The target is a thioredoxin-like fold domain-containing protein from Actinomycetota, possibly a single domain of the full protein.

Target sequence: MVDVLVVTSPACHLCEDALEALGELAPAYSLTVREIPIGSVEGQAAFERFRPPLPPFVIIDGELFSSGRLPRKKLRKHLERAKAVV

Starting binder sequence: GIDEEILNTLKMMAESFADFLKNPENSEEEIEEKAKEFVEFFAENFKISEKSEIELKAKKNGFSVSVKTDDGIYIVKIRPTKDGDFELYIYRID

Predicted complex (target, then binder):
């Protein structure tokens, strides 16, 4: 089970793209995807911890994976590695 | 006006983007790519349509973007300081 946290902002096409990509991958890679707004307490804490340059912040298993446009190729490689270990 | 929550989010992101520019591990190509993504984010938050004019000038030492909206022209500038930091300016002109 891979925990994915997506911190989003209002009016954010890149955030929508990231959520769509993760939703497409979730069945194959057993992802648990949560979306929280950047303005929330948890979203602010993620920003303070990781200081990413622009939304969305994609956090996988508690570590910052990407900021901005979700790199789909890098993501698939990461998930394939996680799948092989399980 | 601009929504206060949106303005606060833009300020937070601009400050974090300035930190990104300071990081010597980021290449000019990475900076340019993130600047384009930042402009896209900025445009979405100012309700910019396809008819709006967007000018982006990105350089190693900073960038500026201007966006014409129904509310006026918004300008975002990130400029280097002598201390190796960046200053953020967000202002509106009519």
């Amino acid at each position: 089970m891979v925990d994915v946290l997506v911190v989003t902002s209002p009016a954010c096409h890149l955030c929508e793209d990231a959520l769509e990509a993760l939703g497409e991958l979730a069945p194959a890679y057993s992802l648990t995807v949560r979306e929280i707004p950047i303005g929330s307490v948890e979203g602010q804490a993620a920003f303070e911890r990781f200081r990413p340059p622009l939304p969305p912040f994609v956090i996988i298993d508690g570590e910052l994976f990407s900021s901005g446009r979700l790199p789909r190729k890098k993501l698939r490689k990461h998930l394939e590695r996680a799948k092989a270990v399980v | 006006g601009i929504d206060e929550e949106i303005l606060n989010t833009l300020k937070m992101m601009a400050e974090s983007f300035a930190d990104f520019l300071k990081n010597p591990e980021n290449s000019e190509e990475e900076i340019e790519e993130k600047a384009k993504e930042f402009v896209e984010f900025f445009a979405e938050n100012f309700k910019i349509s396809e008819k709006s004019e967007i000018e982006l000038k990105a350089k190693k030492n900073g960038f500026s973007v201007s966006v014409k909206t129904d509310d006026g022209i918004y300008i975002v500038k990130i400029r280097p300081t002598k201390d190796g930091d960046f200053e953020l300016y967000i202002y509106r002109i009519d």

None of these binders has been made or tested, and all structures and binding effects are predictions.

## Round 1: positions 34, 40 and 44

With K34→R, E40→H and E44→D, the predicted association with the target deteriorates. All three swaps are in the binder's second helix. In the starting design, K34 touches target L54 and hydrogen-bonds to the backbone of target S67, E40 forms a salt bridge with target R69, and E44 lies against target C12 and H13, bonding to the H13 backbone.

The variant has no reliable placement on the target. Histidine removes the charge that pairs with R69, and aspartate may be too short to reach H13, but the effects cannot be separated. The starting design remains the current lead.

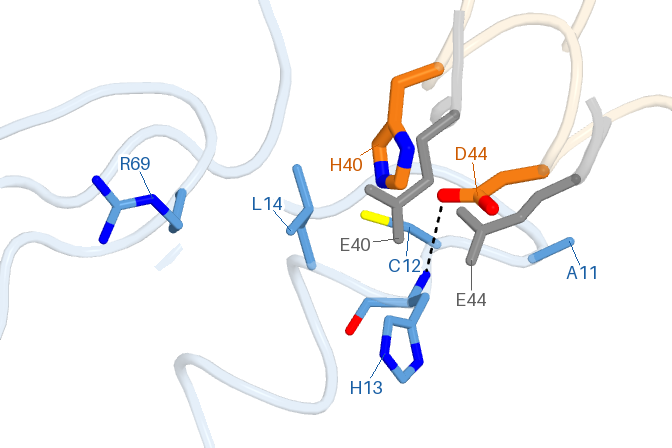
Binder swaps E44→D and E40→H near target C12, H13 and R69, with old side chains in gray, new ones in orange and target residues in blue. These views use one predicted model apiece and draw its polar contacts as dashes; the description keeps to bonds found in a majority of the models.

## Round 2: positions 37 and 38

With E37→L and F38→Y installed in the second helix, the binder is expected to prove inferior. Binder E37 rests against target R69 and hydrogen-bonds to its backbone, which a leucine side chain cannot do. Binder F38 only grazes target L54, and tyrosine brings a hydroxyl toward that greasy residue. Either could be costly, but the variant's position is too uncertain to tell, and both swaps are dropped.

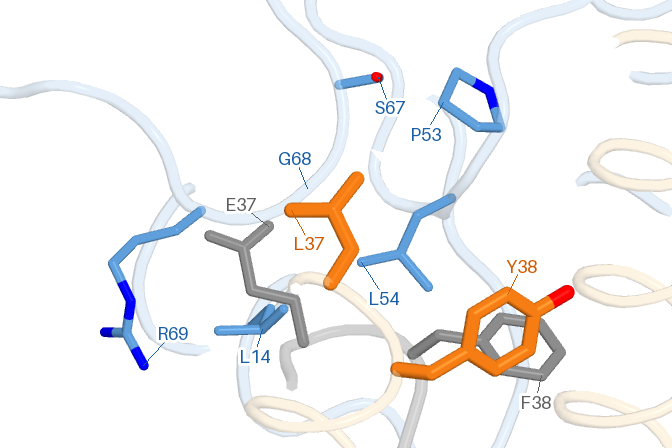
Binder swaps E37→L and F38→Y near target L14, L54 and R69.

## Round 3: positions 13, 34 and 41

If the binder is given M13→F, K34→M and F41→Y, it will likely bind the target better. In the first helix, M13 contacts target F47, L54, P55 and F57. Phenylalanine keeps these and extends to target I38 and P53, suggesting that a ring fills this hydrophobic patch more completely.

In the second helix, M34 gives up the lysine's bond to target S67 and lies against target P53 and L54. Y41 retains the contacts with target S9 and P55, reaches L54 and adds a hydrogen bond to S9. Binder F17 also meets target P53. All three swaps plausibly help, and together they make the current lead.

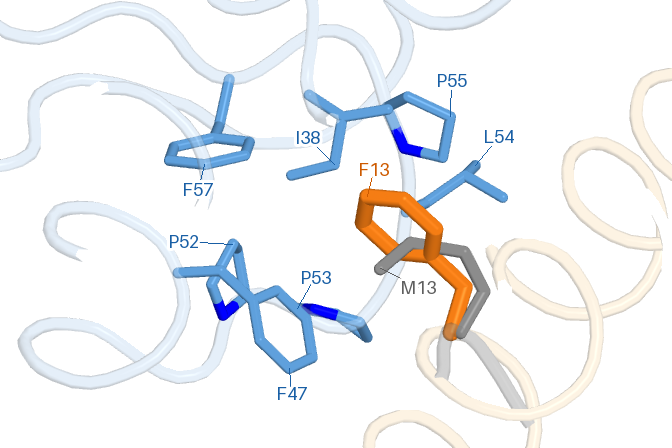
Binder swap M13→F among target I38, F47, P53, L54, P55 and F57.

## Round 4: positions 12, 16, 37 and 45

With M12→F, S16→W, E37→L and N45→Y, the modelled association deteriorates sharply. In the current lead's first helix, M12 spans target I38, Q44 and F47, while S16 sits against F47 and bonds to the backbone of target R51 and P52. In the second helix, E37 has both a backbone hydrogen bond and a salt bridge with target R69, and N45 bonds to the backbone of target A11.

No dependable complex emerges for the variant. Tryptophan may be too bulky for the serine's site, and leucine again removes the polar link to R69, though neither is tested alone. The set is discarded.

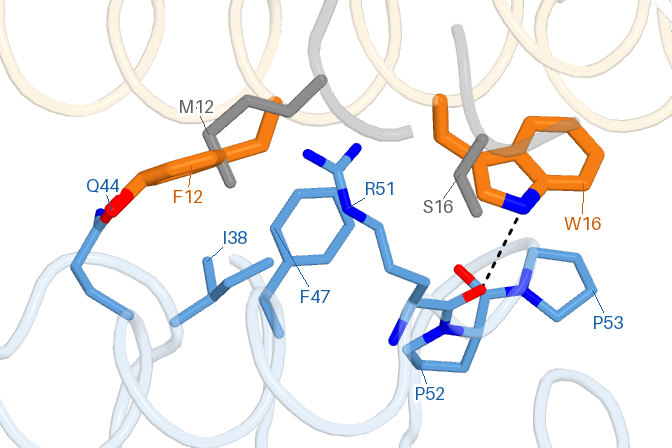
Binder swaps S16→W and M12→F near target I38, Q44, F47, R51 and P52.

## Round 5: position 6

With I6→E installed, the binder is predicted to be roughly equivalent. I6, early in the first helix, has no lasting contact with the target, and glutamate only brushes target P10. Binder F13 also picks up target P52, with no evident benefit. The swap is not adopted here.

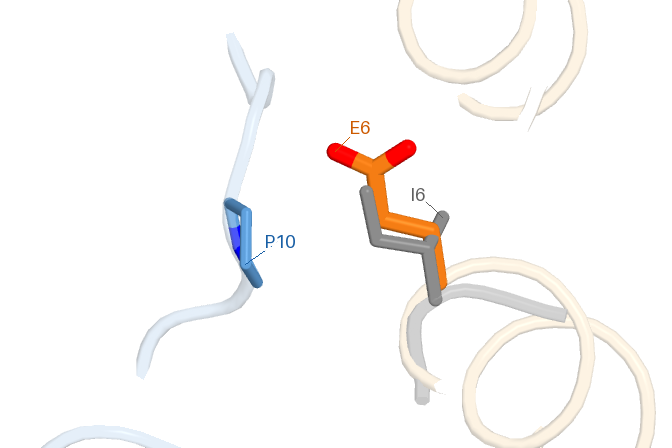
Binder swap I6→E beside target P10.

## Round 6: positions 6, 37, 55 and 80

Given I6→E, E37→Q, E55→K and P80→R, the binder is expected to bind better. Q37 loses the salt bridge to target R69 but keeps the backbone hydrogen bond and the contact with target L14, and now touches target L54. A neutral amide may suit a site between two leucines better than a charge does.

E6 again just skims target P10, and binder positions 55 and 80, in the first and third strands, make no steady contact before or after. Binder E40 loses touch with target H13, and binder N45 loses its bond to target A11. Q37 is a plausible source of the gain but is not isolated. All four swaps enter the current lead.

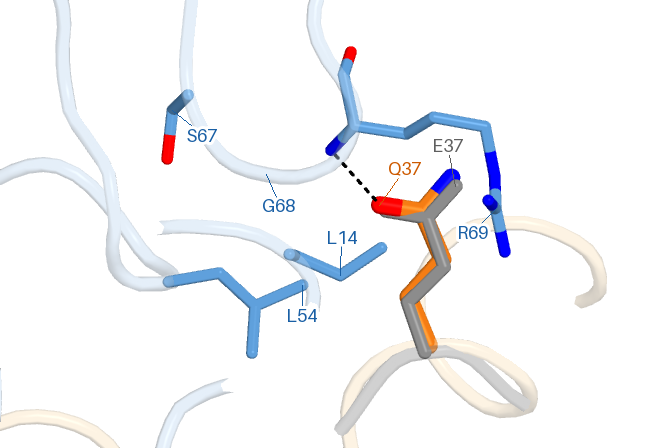
Binder swap E37→Q near target L14, L54 and R69.

## Round 7: positions 9, 15, 16 and 76

With T9→I, E15→V, S16→T and V76→L, the computed association improves. In the first helix, T9 only grazes target S9 and I38, whereas the larger, nonpolar I9 settles against target P10 and I38. Binder E6 now rests on P10 too.

T16 keeps the contact with target F47 and the bond to the P52 backbone, and trades its bond to target R51 for close contact. V15 gains a faint touch on R51, while position 76, in the third strand, stays off the interface. Snugger nonpolar contact along the helix may explain the gain, and the whole set is carried forward.

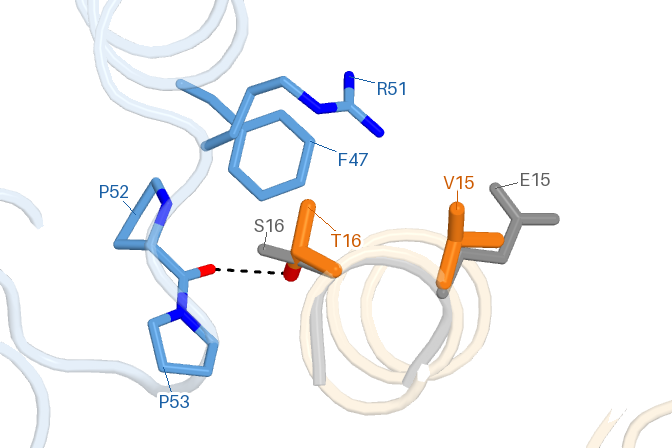
Binder swaps S16→T and E15→V near target F47, R51 and P52.

## Round 8: positions 13, 20 and 41

With F13→M, F20→K and Y41→R installed, the binder is predicted to be far inferior. In the current lead, F13 fills the patch around target F47, F20 covers target P53, and Y41 bonds to target S9 while leaning on L54 and P55. The swaps remove these aromatic rings and put positive charges at two largely nonpolar sites. That probably explains why the variant finds no convincing position, and it is set aside.

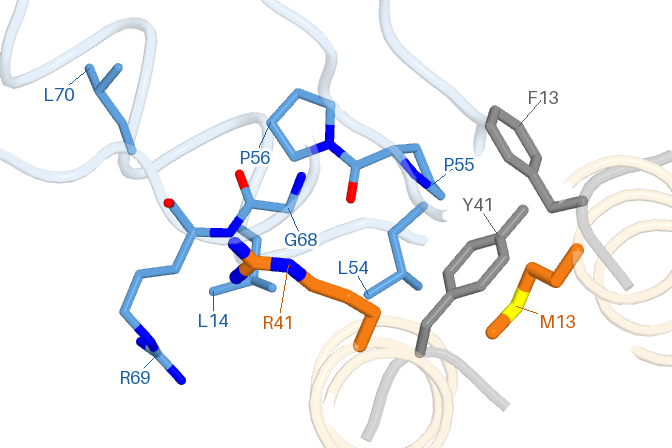
Binder swaps F13→M and Y41→R, with the variant laid onto the earlier design's pose, near target L14, L54, P55 and R69.

## Round 9: position 47

If the binder is given K47→G, it will likely bind no differently. The position is in a loop after the second helix, where neither residue engages the target. The current lead keeps K47.

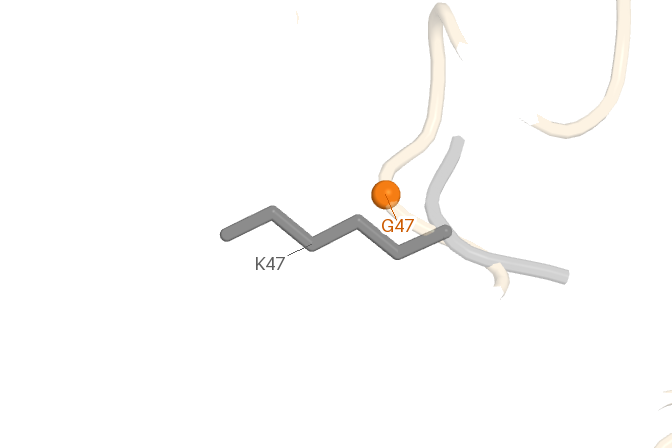
Binder swap K47→G, with no target residue close enough to draw.

## Round 10: positions 34 and 37

With M34→S and Q37→W, the predicted association deteriorates greatly. These second-helix residues both touch target L54, with M34 also covering target P53 and Q37 bonding to the backbone of target R69. Serine probably leaves the nonpolar surface uncovered, while tryptophan may crowd the site and break the bond. The variant cannot be placed reliably, so these remain inferences. Neither swap is kept.

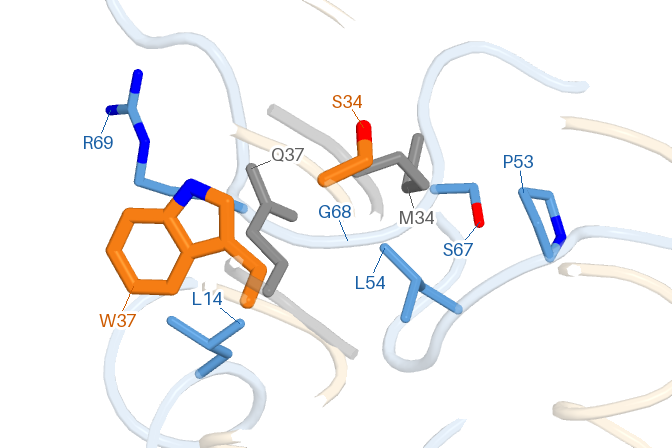
Binder swaps Q37→W and M34→S near target L14, P53, L54 and R69.

## Round 11: position 3

With D3→S installed, the binder is expected to prove equivalent. Neither residue makes steady target contact from this loop at the binder's N-terminus, so the charge seems to matter little. D3 stays.

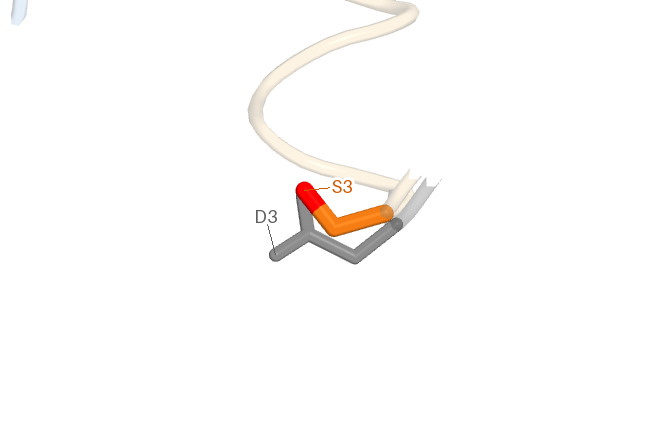
Binder swap D3→S, with no target residue within drawing range.

## Round 12: position 48

Given I48→V, the binder is predicted to bind about as well as before. The swap trims a methyl group from a loop residue that is off the interface in both designs. The current lead is unchanged.

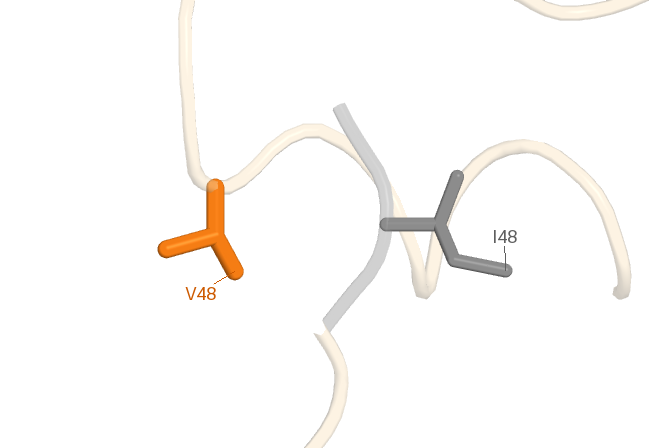
Binder swap I48→V, with the old binder laid onto the new pose and no target residue near enough to show.

## Round 13: position 13

With F13→M alone, the modelled association deteriorates severely. Binder F13 contacts target I38, F47, P52, L54, P55 and F57, and with methionine there is no trustworthy complex. This isolates one swap from round 8 and shows that it is enough to cause a large predicted loss.

Methionine does occupy the site in the starting design, so it can fit, but the broad, rigid ring appears to anchor the current lead much better. F13 stays.

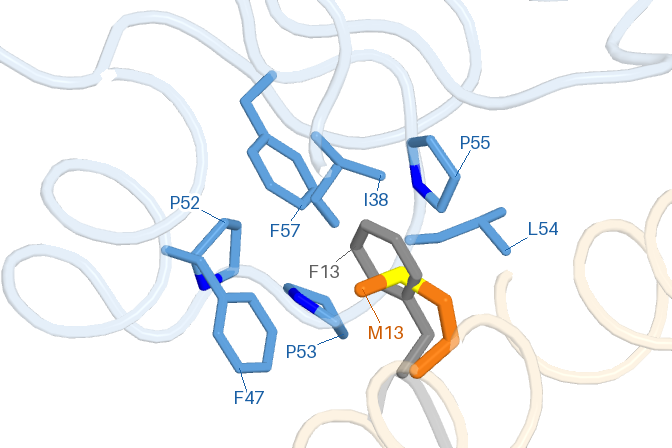
Binder swap F13→M among target I38, F47, P52, L54, P55 and F57.

## Round 14: positions 12, 41, 44 and 45

With M12→F, Y41→H, E44→N and N45→L installed, the binder is predicted to be inferior. F12 retains target Q44 and F47 but misses I38, which the flexible methionine reaches. H41 touches target C12 and P55 but loses L54 and the hydrogen bond to S9.

N44 keeps only its contact with target H13, losing A11, C12 and the backbone bond. L45 loses the asparagine's light touch on target P10 and A11, and binder Q37 comes away from target L14 and L54. The interface thins in several places, so no single swap can be blamed, and none is retained.

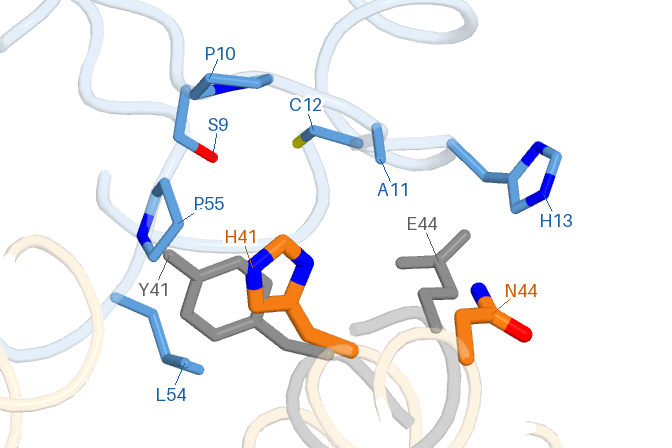
Binder swaps Y41→H and E44→N near target S9, C12, H13, L54 and P55.

## Round 15: position 44

If the binder is given E44→W, it will likely bind much the same. Tryptophan covers target A11, C12 and H13 as glutamate does, but lacks the bond to the H13 backbone. Binder Y41 also loses its contact and hydrogen bond with target S9. The large ring may compensate for these losses, which suggests that neither bond is indispensable. The current lead keeps E44.

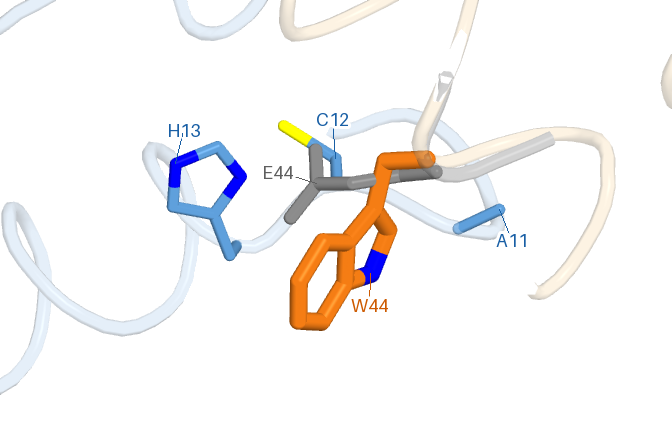
Binder swap E44→W beside target A11, C12 and H13.

## Round 16: positions 58 and 70

With A58→I and D70→K, the predicted association improves. Binder position 58 is in the first strand and position 70 is in a loop, and neither holds a target contact before or after. Isoleucine favors strands and might steady the fold, but the contacts do not explain the gain. Both swaps join the current lead.

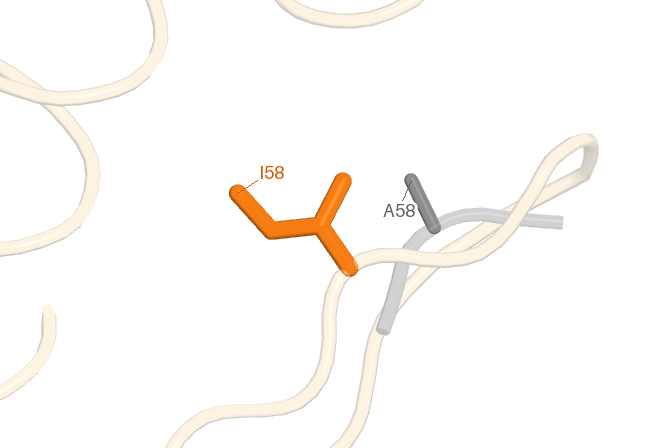
Binder swap A58→I, with the old binder laid onto the new pose and no target residue close enough to draw.

## Round 17: position 52

With S52→D installed, the binder is expected to prove superior. Neither serine nor aspartate engages the target from this first-strand position, so the contacts leave the improvement unexplained. The swap is kept.

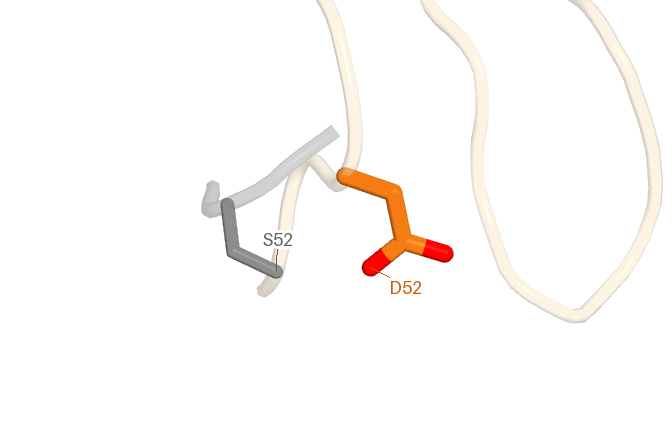
Binder swap S52→D, with no target residue near enough to show.

## What the predictions favor

The round 17 design is the best overall. It is predicted to bind far better than the starting design, through a confidently modelled interface.

Final binder sequence: GIDEEELNILKMFAVTFADFLKNPENSEEEIEEMAKQFVEYFAENFKISEKDEIKLKIKKNGFSVSVKTKDGIYILKIRRTKDGDFELYIYRID

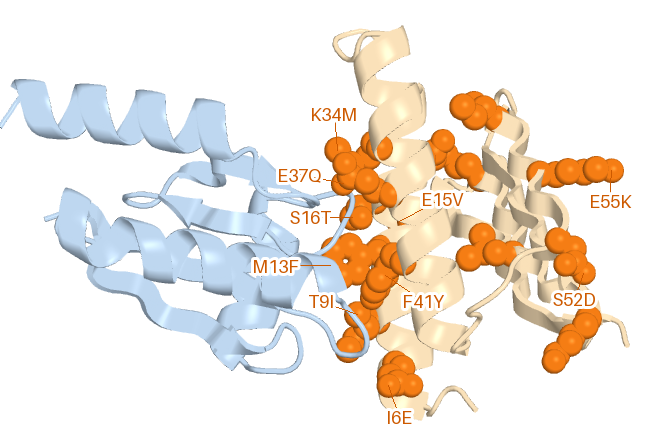
The final complex, with the target in pale blue, the binder in pale orange and side chains that differ from the start as orange spheres.

The predictions favor two binder helices covering the target's hydrophobic surface around I38, F47, P53, L54, P55 and F57. The best-supported requirement is an aromatic ring at binder position 13, where phenylalanine clearly outdoes methionine. Around it, the favored design has nonpolar side chains: I9 and M12 toward target I38, F17 and F20 on target P53, and M34 and F38 on target L54.

At the edges, it uses side chains that combine close contact with polar bonds. Small T16 bonds to the backbone of target P52, neutral Q37 to the backbone of target R69, and aromatic Y41 to target S9, while binder D19 forms a salt bridge with target R51. Binder position 44 seems to need enough reach to cover target A11 to H13, which glutamate and tryptophan both provide.

The predictions argue against giving up the ring at binder position 13. More tentatively, since these swaps only appear in combination, they disfavor tryptophan at 16 or 37, leucine at 37, phenylalanine at 12, serine at 34, shorter side chains at 44, histidine at 41, and positive charges at 20 or 41. Swaps away from the interface are neutral or helpful when tried by themselves, and are worth exploring once the hydrophobic center is filled.